User: The target is a bacterial thioesterase: MKNKEIKVRGYHLDQFGHVNNVRYPEMLEEARYHFFDQFPGFFSRVEKAGFYLPLTHISIHYKKSSFLDDILDIRTRIASLGETKVTIHQTISIKGTDRVILEADVVSVAVSIKTGKRASIEGDLRAELESIIQACGE

The starting binder is a nanobody, numbered sequentially along its chain: DVQLVESGGGLVQPGGSLRLSCAASESIAGIWLLAWYRQGPGEQRELVAVIFSDDGTMYADSVKGRFTISRDNAKNMVYLLMSNLRPEDTAVYYCNRGSKDPWGQGTQVTVSS

Predicted structure:
Amino acid sequence: MKNKEIKVRGYHLDQFGHVNNVRYPEMLEEARYHFFDQFPGFFSRVEKAGFYLPLTHISIHYKKSSFLDDILDIRTRIASLGETKVTIHQTISIKGTDRVILEADVVSVAVSIKTGKRASIEGDLRAELESIIQACGE
Amino acid sequence: DVQLVESGGGLVQPGGSLRLSCAASESIAGIWLLAWYRQGPGEQRELVAVIFSDDGTMYADSVKGRFTISRDNAKNMVYLLMSNLRPEDTAVYYCNRGSKDPWGQGTQVTVSS
């Protein structure tokens, strides 16, 4: 699966010439959309089945700074499936280097559209999520 | 319970082509996903290709660009067209709706000179 690439622009930077820490969550979100766009119709199939997958938790470990004109390479994978949770792991690195900028875990839960309550990830929904994991080889 | 029966396997030379068929006992039109898996000697079963209810597809990286999954709802058939076959594609191939249904007998594909 292809990673999301984002070039650092002046509007990303803080007064010290580093990417502002609050920009990274936006970049991570864009990369999650890019990841699921590689499985066309995924969100429509989930919604048609009566669920949605709101984000409930994001944990970010900032490791190194990034700078103007850096090309950020954002890797996204489904790290685990729990009873009701999907955990997505994301890494931002500088393209063409071993420089890791940050790592993040993003947790979503399955929620029934009809009841508004947390729902089990089972049946067809679980099968599709497992197929995504297997297709990515991770 | 949908029963799925695989066929079309055989012996083929490297670089050759083969089409596998999966016959379903019931209508497949509303089934969320149908997939091909394979298991090589001494290996775990692995995903090869998926087709979804909306005809979206997904492929393992090892077969992308070489294999094509398709279906014919009128005939209740799912197909796997395999092109440019390699010795590492040698395996028993299975059709399933994810890993939770009983597995069929599969169909053997052997790629050898």

Advisor: Every structure and outcome here reflects a computer prediction of the interface, rather than a laboratory measurement.

User: How would Phe52 to Leu, in the binder's CDR2, change engagement with the target?

Advisor: It is predicted to weaken engagement. Leucine still touches target Arg45 and Glu128, but binder Asp54 stops packing against Arg45, and framework Leu47 loses target Ala135. The flat ring may seat the binder better, so Phe52 stays.

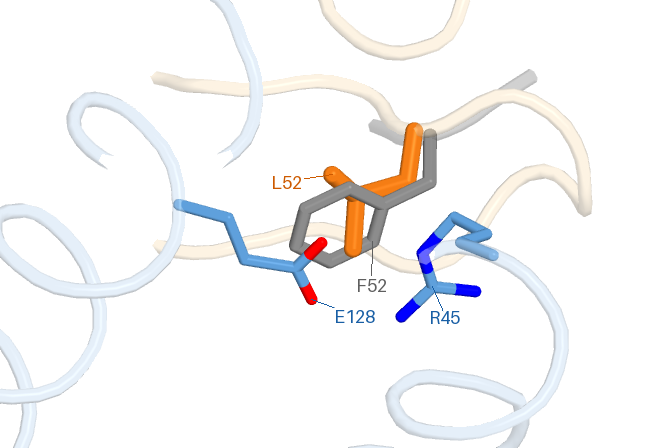
Phe52 to Leu beside Arg45 and Glu128, with the old side chain gray, the new one orange and target residues blue. Only one of the repeated predictions is pictured each time, with dashes for its possible hydrogen bonds; the text follows the consensus of the predictions, so the two can differ.

User: Which way does binding move with Ser99 to Lys, in CDR3?

Advisor: Upward, in the prediction. Serine has no stable contact, whereas lysine reaches target Gly123 and forms a salt bridge with Asp124, a likely source of the gain. Binder Asp61 also gains a hydrogen bond to the backbone of target Met1. This mutant becomes the current lead.

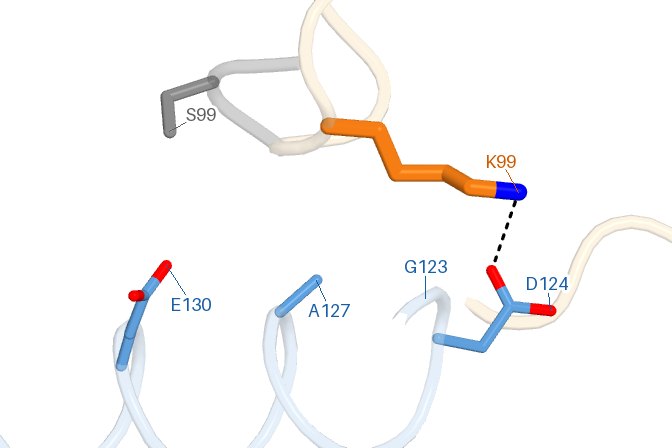
Ser99 to Lys, with target Gly123, Asp124, Ala127 and Glu130.

User: Does Thr57 to Val, in CDR2, push affinity up or down?

Advisor: Neither, it seems: predicted affinity is about the same. Neither side chain makes lasting contact with the target, which probably explains the indifference. Thr57 stays.

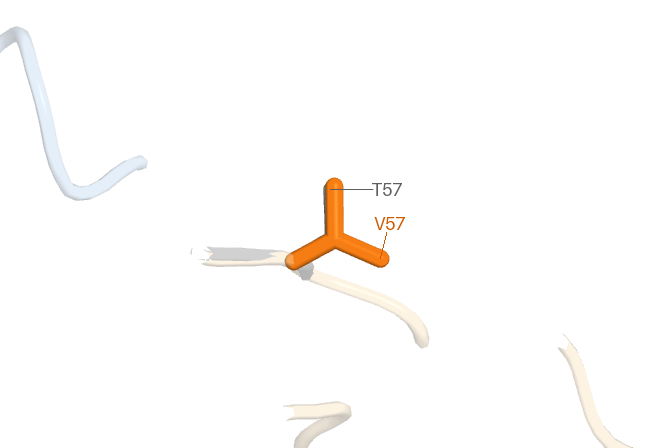
Thr57 to Val, with no target residue near enough to draw.

User: What would Leu33 to Phe, in CDR1, do to engagement?

Advisor: Modelled engagement weakens sharply. The ring keeps leucine's contacts with target Ala127 and Glu128 and adds Ser131. However, binder Leu47 loses target Ala135, Lys99 loses Gly123, and Asp61's hydrogen bond disappears. The extra bulk may shift the binder against this helix.

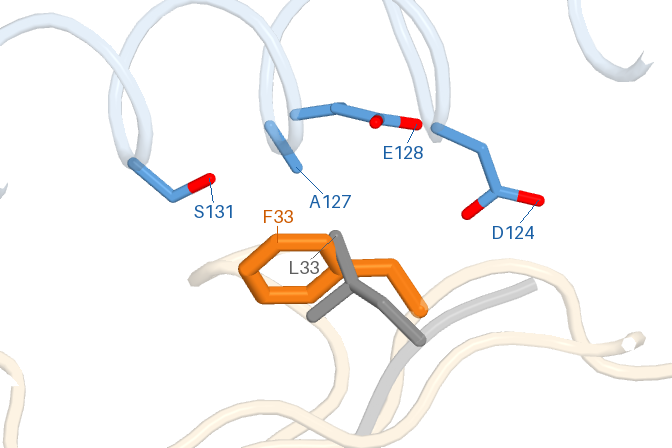
Leu33 to Phe, with target Asp124, Ala127, Glu128 and Ser131.

User: And in which direction does Leu33 to Gly take binding?

Advisor: Predicted binding goes down. With no side chain, the position loses its hold on target Ala127 and Glu128. Together, these mutants suggest a space suited to a medium-sized hydrophobic residue, and Leu33 stays.

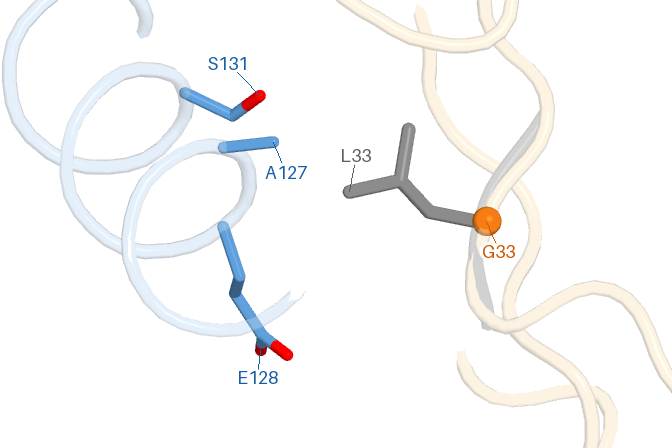
Leu33 to Gly, with target Ala127, Glu128 and Ser131.

User: Do Gly56 to Gln and Met58 to Leu, together in CDR2, raise or lower affinity?

Advisor: They raise predicted affinity. Glutamine reaches target Pro40, where glycine had no steady contact. Leucine covers the same largely hydrophobic patch as methionine: target Phe39, Ser131, Ile132 and Ala135. Binder Trp32 also picks up target Val46. Neither swap can be credited alone, and both enter the current lead.

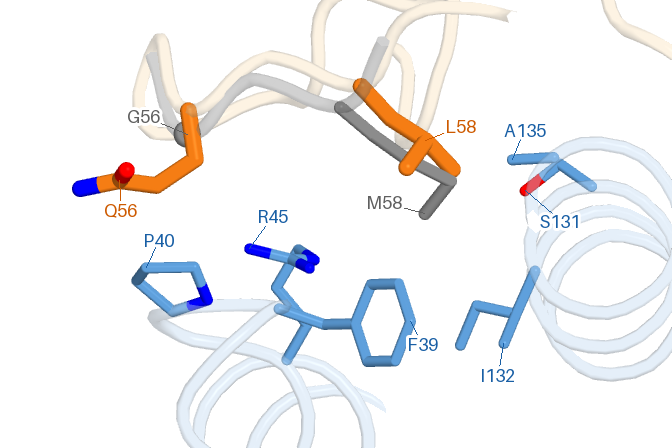
Gly56 to Gln and Met58 to Leu, with target Phe39, Pro40, Arg45, Ser131, Ile132 and Ala135.

User: How would Val50 to Asn, in CDR2, affect engagement?

Advisor: It is expected to weaken engagement greatly. Valine only grazes target Ser131, while asparagine hydrogen-bonds to it. But binder Lys99 loses target Gly123 and Asp124, and Lys100 takes over the salt bridge. The new bond apparently does not make up for the rearrangement.

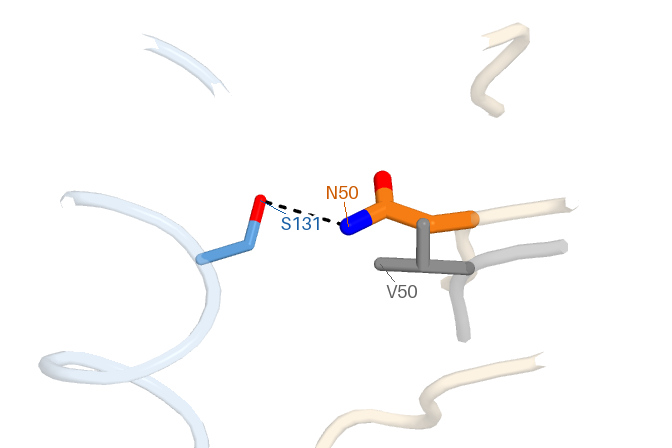
Val50 to Asn, with target Ser131.

User: For Val50 to Ile, which way does binding go?

Advisor: Steeply downward, as computed. Isoleucine also just brushes target Ser131, yet binder Leu58 loses Ser131 and Ile132, and Lys99 loses Gly123. Binder Lys100 again pairs with target Asp124. Since polar and hydrophobic replacements both fare poorly, valine's compact shape may matter for positioning nearby residues. Val50 stays.

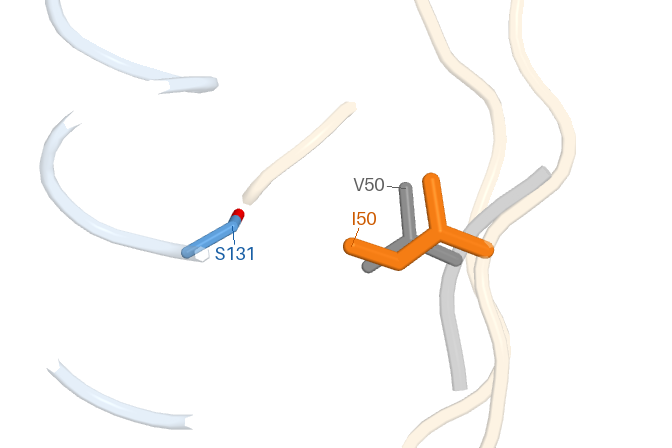
Val50 to Ile, with target Ser131.

User: Would Ser53 to Pro with Tyr59 to Val, both in CDR2, move affinity up or down?

Advisor: Far down, by the prediction. Proline, like serine, hardly meets target Arg45. Valine gives up tyrosine's faint contact with target Ala135, and binder Trp32 loses Val46. These small changes do not explain the drop. CDR2 may change shape, but neither swap is isolated, and neither is kept.

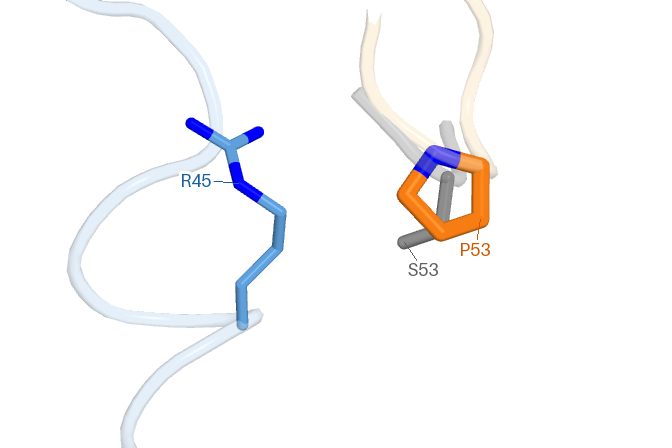
Ser53 to Pro, with target Arg45.

User: How does Phe52 to Leu alter engagement in the current lead, which carries Gln56, Leu58 and Lys99?

Advisor: Predicted engagement is much weaker. Phenylalanine lies against target Arg45 and Glu128, whereas this mutant has no reliably placed complex, so its contacts cannot be read. Leucine falls short in both backgrounds, suggesting that the ring matters. Phe52 stays.

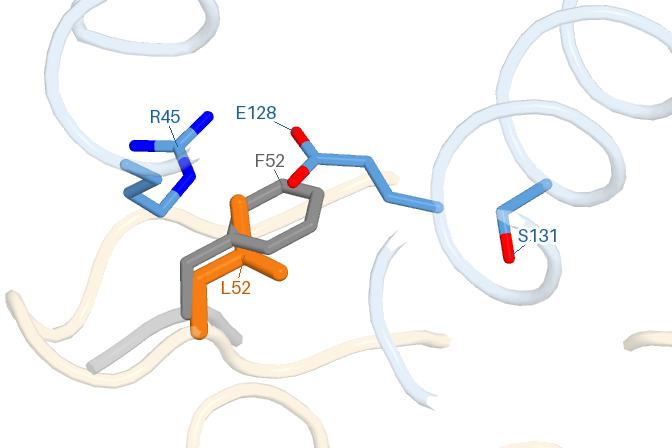
Phe52 to Leu, with target Arg45, Glu128 and Ser131.

User: What direction does binding take with Arg97 to Tyr, in CDR3?

Advisor: Modelled binding falls a long way. Arginine only skims target Ala127, and tyrosine makes no consistent contact. Binder Lys99, though, loses target Gly123 and Asp124, salt bridge included. Arg97 may help hold CDR3 in place, and it is retained.

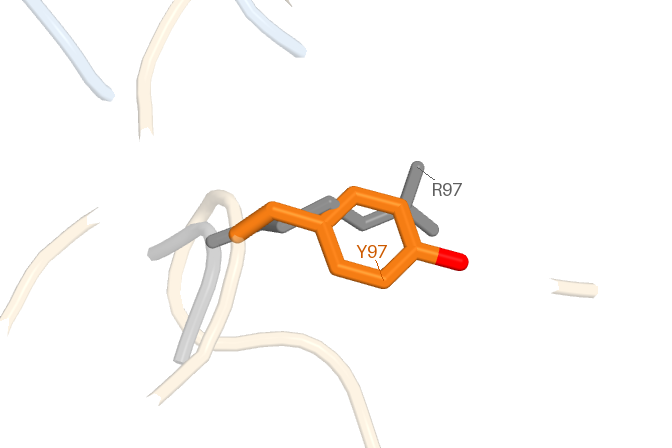
Arg97 to Tyr, with no target residue near enough to draw.

User: Is affinity higher or lower with Trp32 to Tyr, in CDR1?

Advisor: Higher, the prediction says. Tyrosine gives up tryptophan's contacts with target Val46, Ala49 and Leu125 but keeps Arg45 and Asp124. It also preserves the hydrogen bond to Glu128 and now packs against that residue. Binder Leu47 gains a backbone hydrogen bond with target Gln134. A smaller ring with a hydroxyl may fit this charged surface better. This mutant is now the current lead.

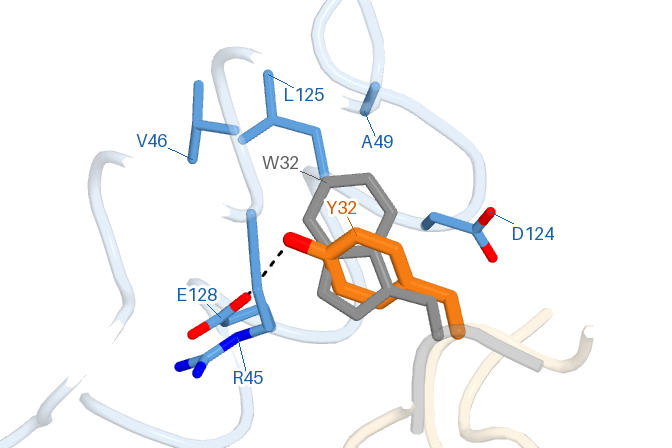
Trp32 to Tyr, with target Arg45, Val46, Ala49, Asp124, Leu125 and Glu128.

User: How would Tyr32 to Glu change engagement?

Advisor: It greatly weakens predicted engagement, leaving no dependable binding arrangement. The swap removes the ring and puts a negative charge where tyrosine meets target Asp124 and Glu128. Repulsion there could outweigh any attraction to Arg45. Tyr32 stays.

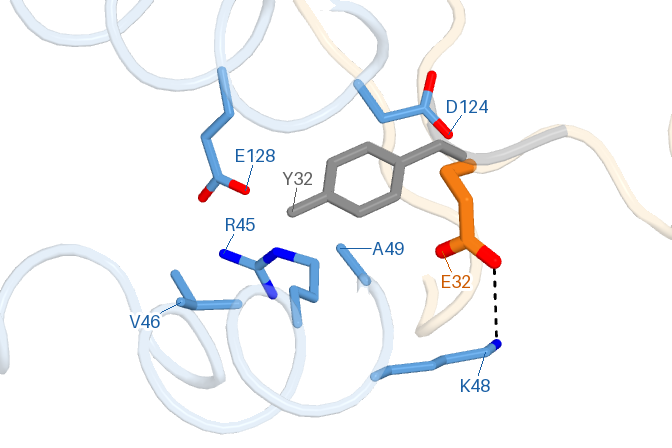
Tyr32 to Glu, with target Arg45, Val46, Lys48, Ala49, Asp124 and Glu128.

User: Which way does Gln56 to Asn shift binding?

Advisor: Computed binding is essentially unchanged. The shorter amide still rests on target Pro40 and adds a hydrogen bond to its backbone, with no evident benefit. Either amide seems to suit this loop, and the current lead keeps Gln56.

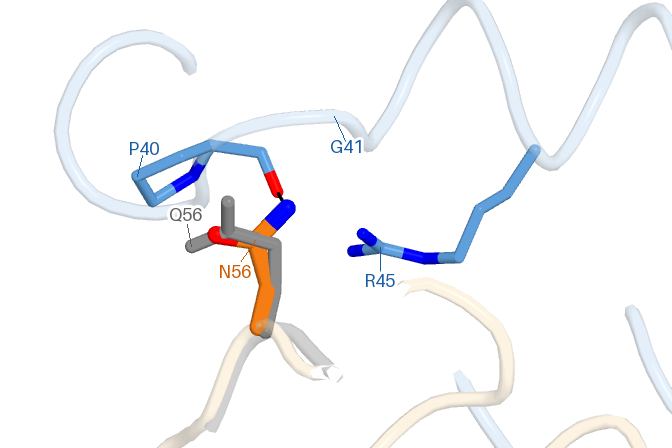
Gln56 to Asn, with target Pro40, Gly41 and Arg45.

User: Do Tyr32 to Asp and Phe52 to Asp together push affinity up or down?

Advisor: Predicted affinity drops sharply, and the binder's placement becomes uncertain. Both rings lay against target Arg45 and Glu128, so lost packing and repulsion from Glu128 are plausible causes. The swaps' separate effects are unknown, and both rings stay.

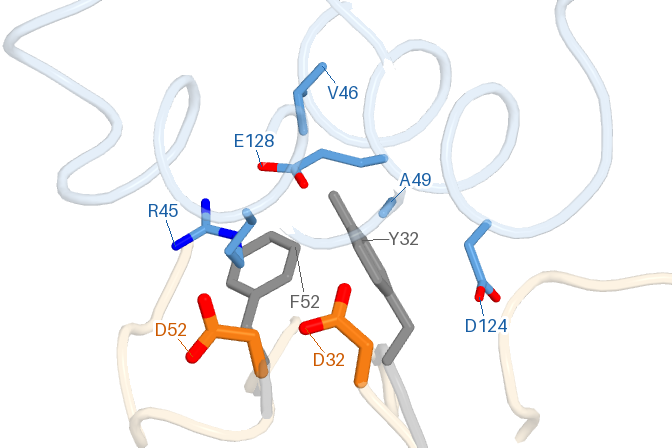
Tyr32 to Asp and Phe52 to Asp, laid onto the earlier design's pose, with target Arg45, Val46, Ala49, Asp124 and Glu128.

User: What would Asp54 to Trp, in CDR2, do to engagement?

Advisor: It is predicted to weaken engagement. Tryptophan packs against target Arg45 and Glu128 but cannot keep aspartate's salt bridge with Arg45. Binder Phe52 loses Arg45, Leu33 loses Glu128, and Leu47 loses its hydrogen bond with Gln134. New contacts, from binder Gln56 to target Gln38 and Phe39 and from Lys100 to Asp124, apparently do not compensate. Asp54 stays.

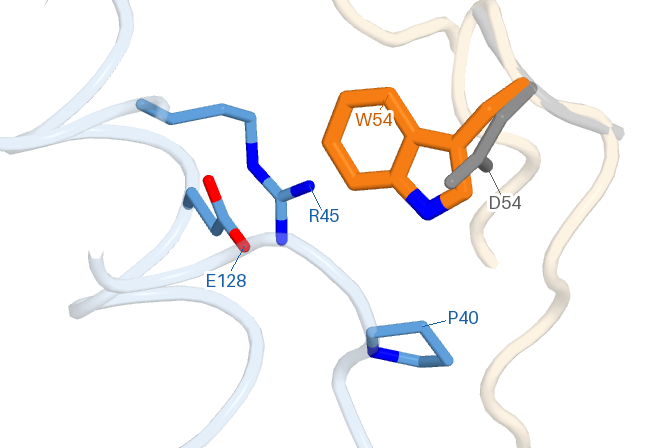
Asp54 to Trp, with the old binder laid onto the new pose, beside target Pro40, Arg45 and Glu128.

User: Which design comes out best overall?

Advisor: The mutant combining Trp32 to Tyr, Gly56 to Gln, Met58 to Leu and Ser99 to Lys. It is predicted to bind far better than the starting nanobody, with a confidently modelled interface.

Its sequence is: DVQLVESGGGLVQPGGSLRLSCAASESIAGIYLLAWYRQGPGEQRELVAVIFSDDQTLYADSVKGRFTISRDNAKNMVYLLMSNLRPEDTAVYYCNRGKKDPWGQGTQVTVSS

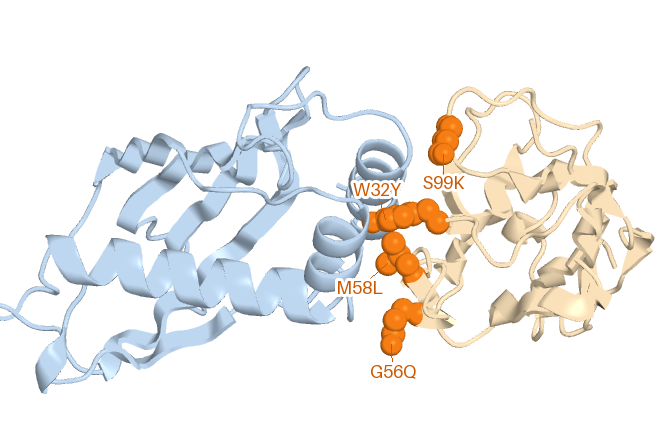
The whole final complex, with the target pale blue, the binder pale orange and side chains that differ from the start as orange spheres.

User: What does this target want from a binder?

Advisor: The predictions favor aromatic rings at binder positions 32 and 52 against target Arg45 and Glu128, with tyrosine at 32 supplying a hydrogen bond. Complementary charges flank them: binder Asp54 pairs with target Arg45, and Lys99 with Asp124.

They also favor medium-sized hydrophobic side chains along the target's helix: binder Leu33 on Ala127 and Glu128, Leu47 on Ser131, Gln134 and Ala135, and Leu58 on the patch around Phe39 and Ile132. Either amide at binder position 56 suits target Pro40, while position 57 tolerates threonine or valine.

The predictions argue against acidic replacements for the rings, leucine at 52, phenylalanine or glycine at 33, and trading the salt bridge at 54 for bulk. They also favor keeping binder Val50 and Arg97, which hardly contact the target but seem to support residues that do, and avoiding the combination of Pro53 and Val59.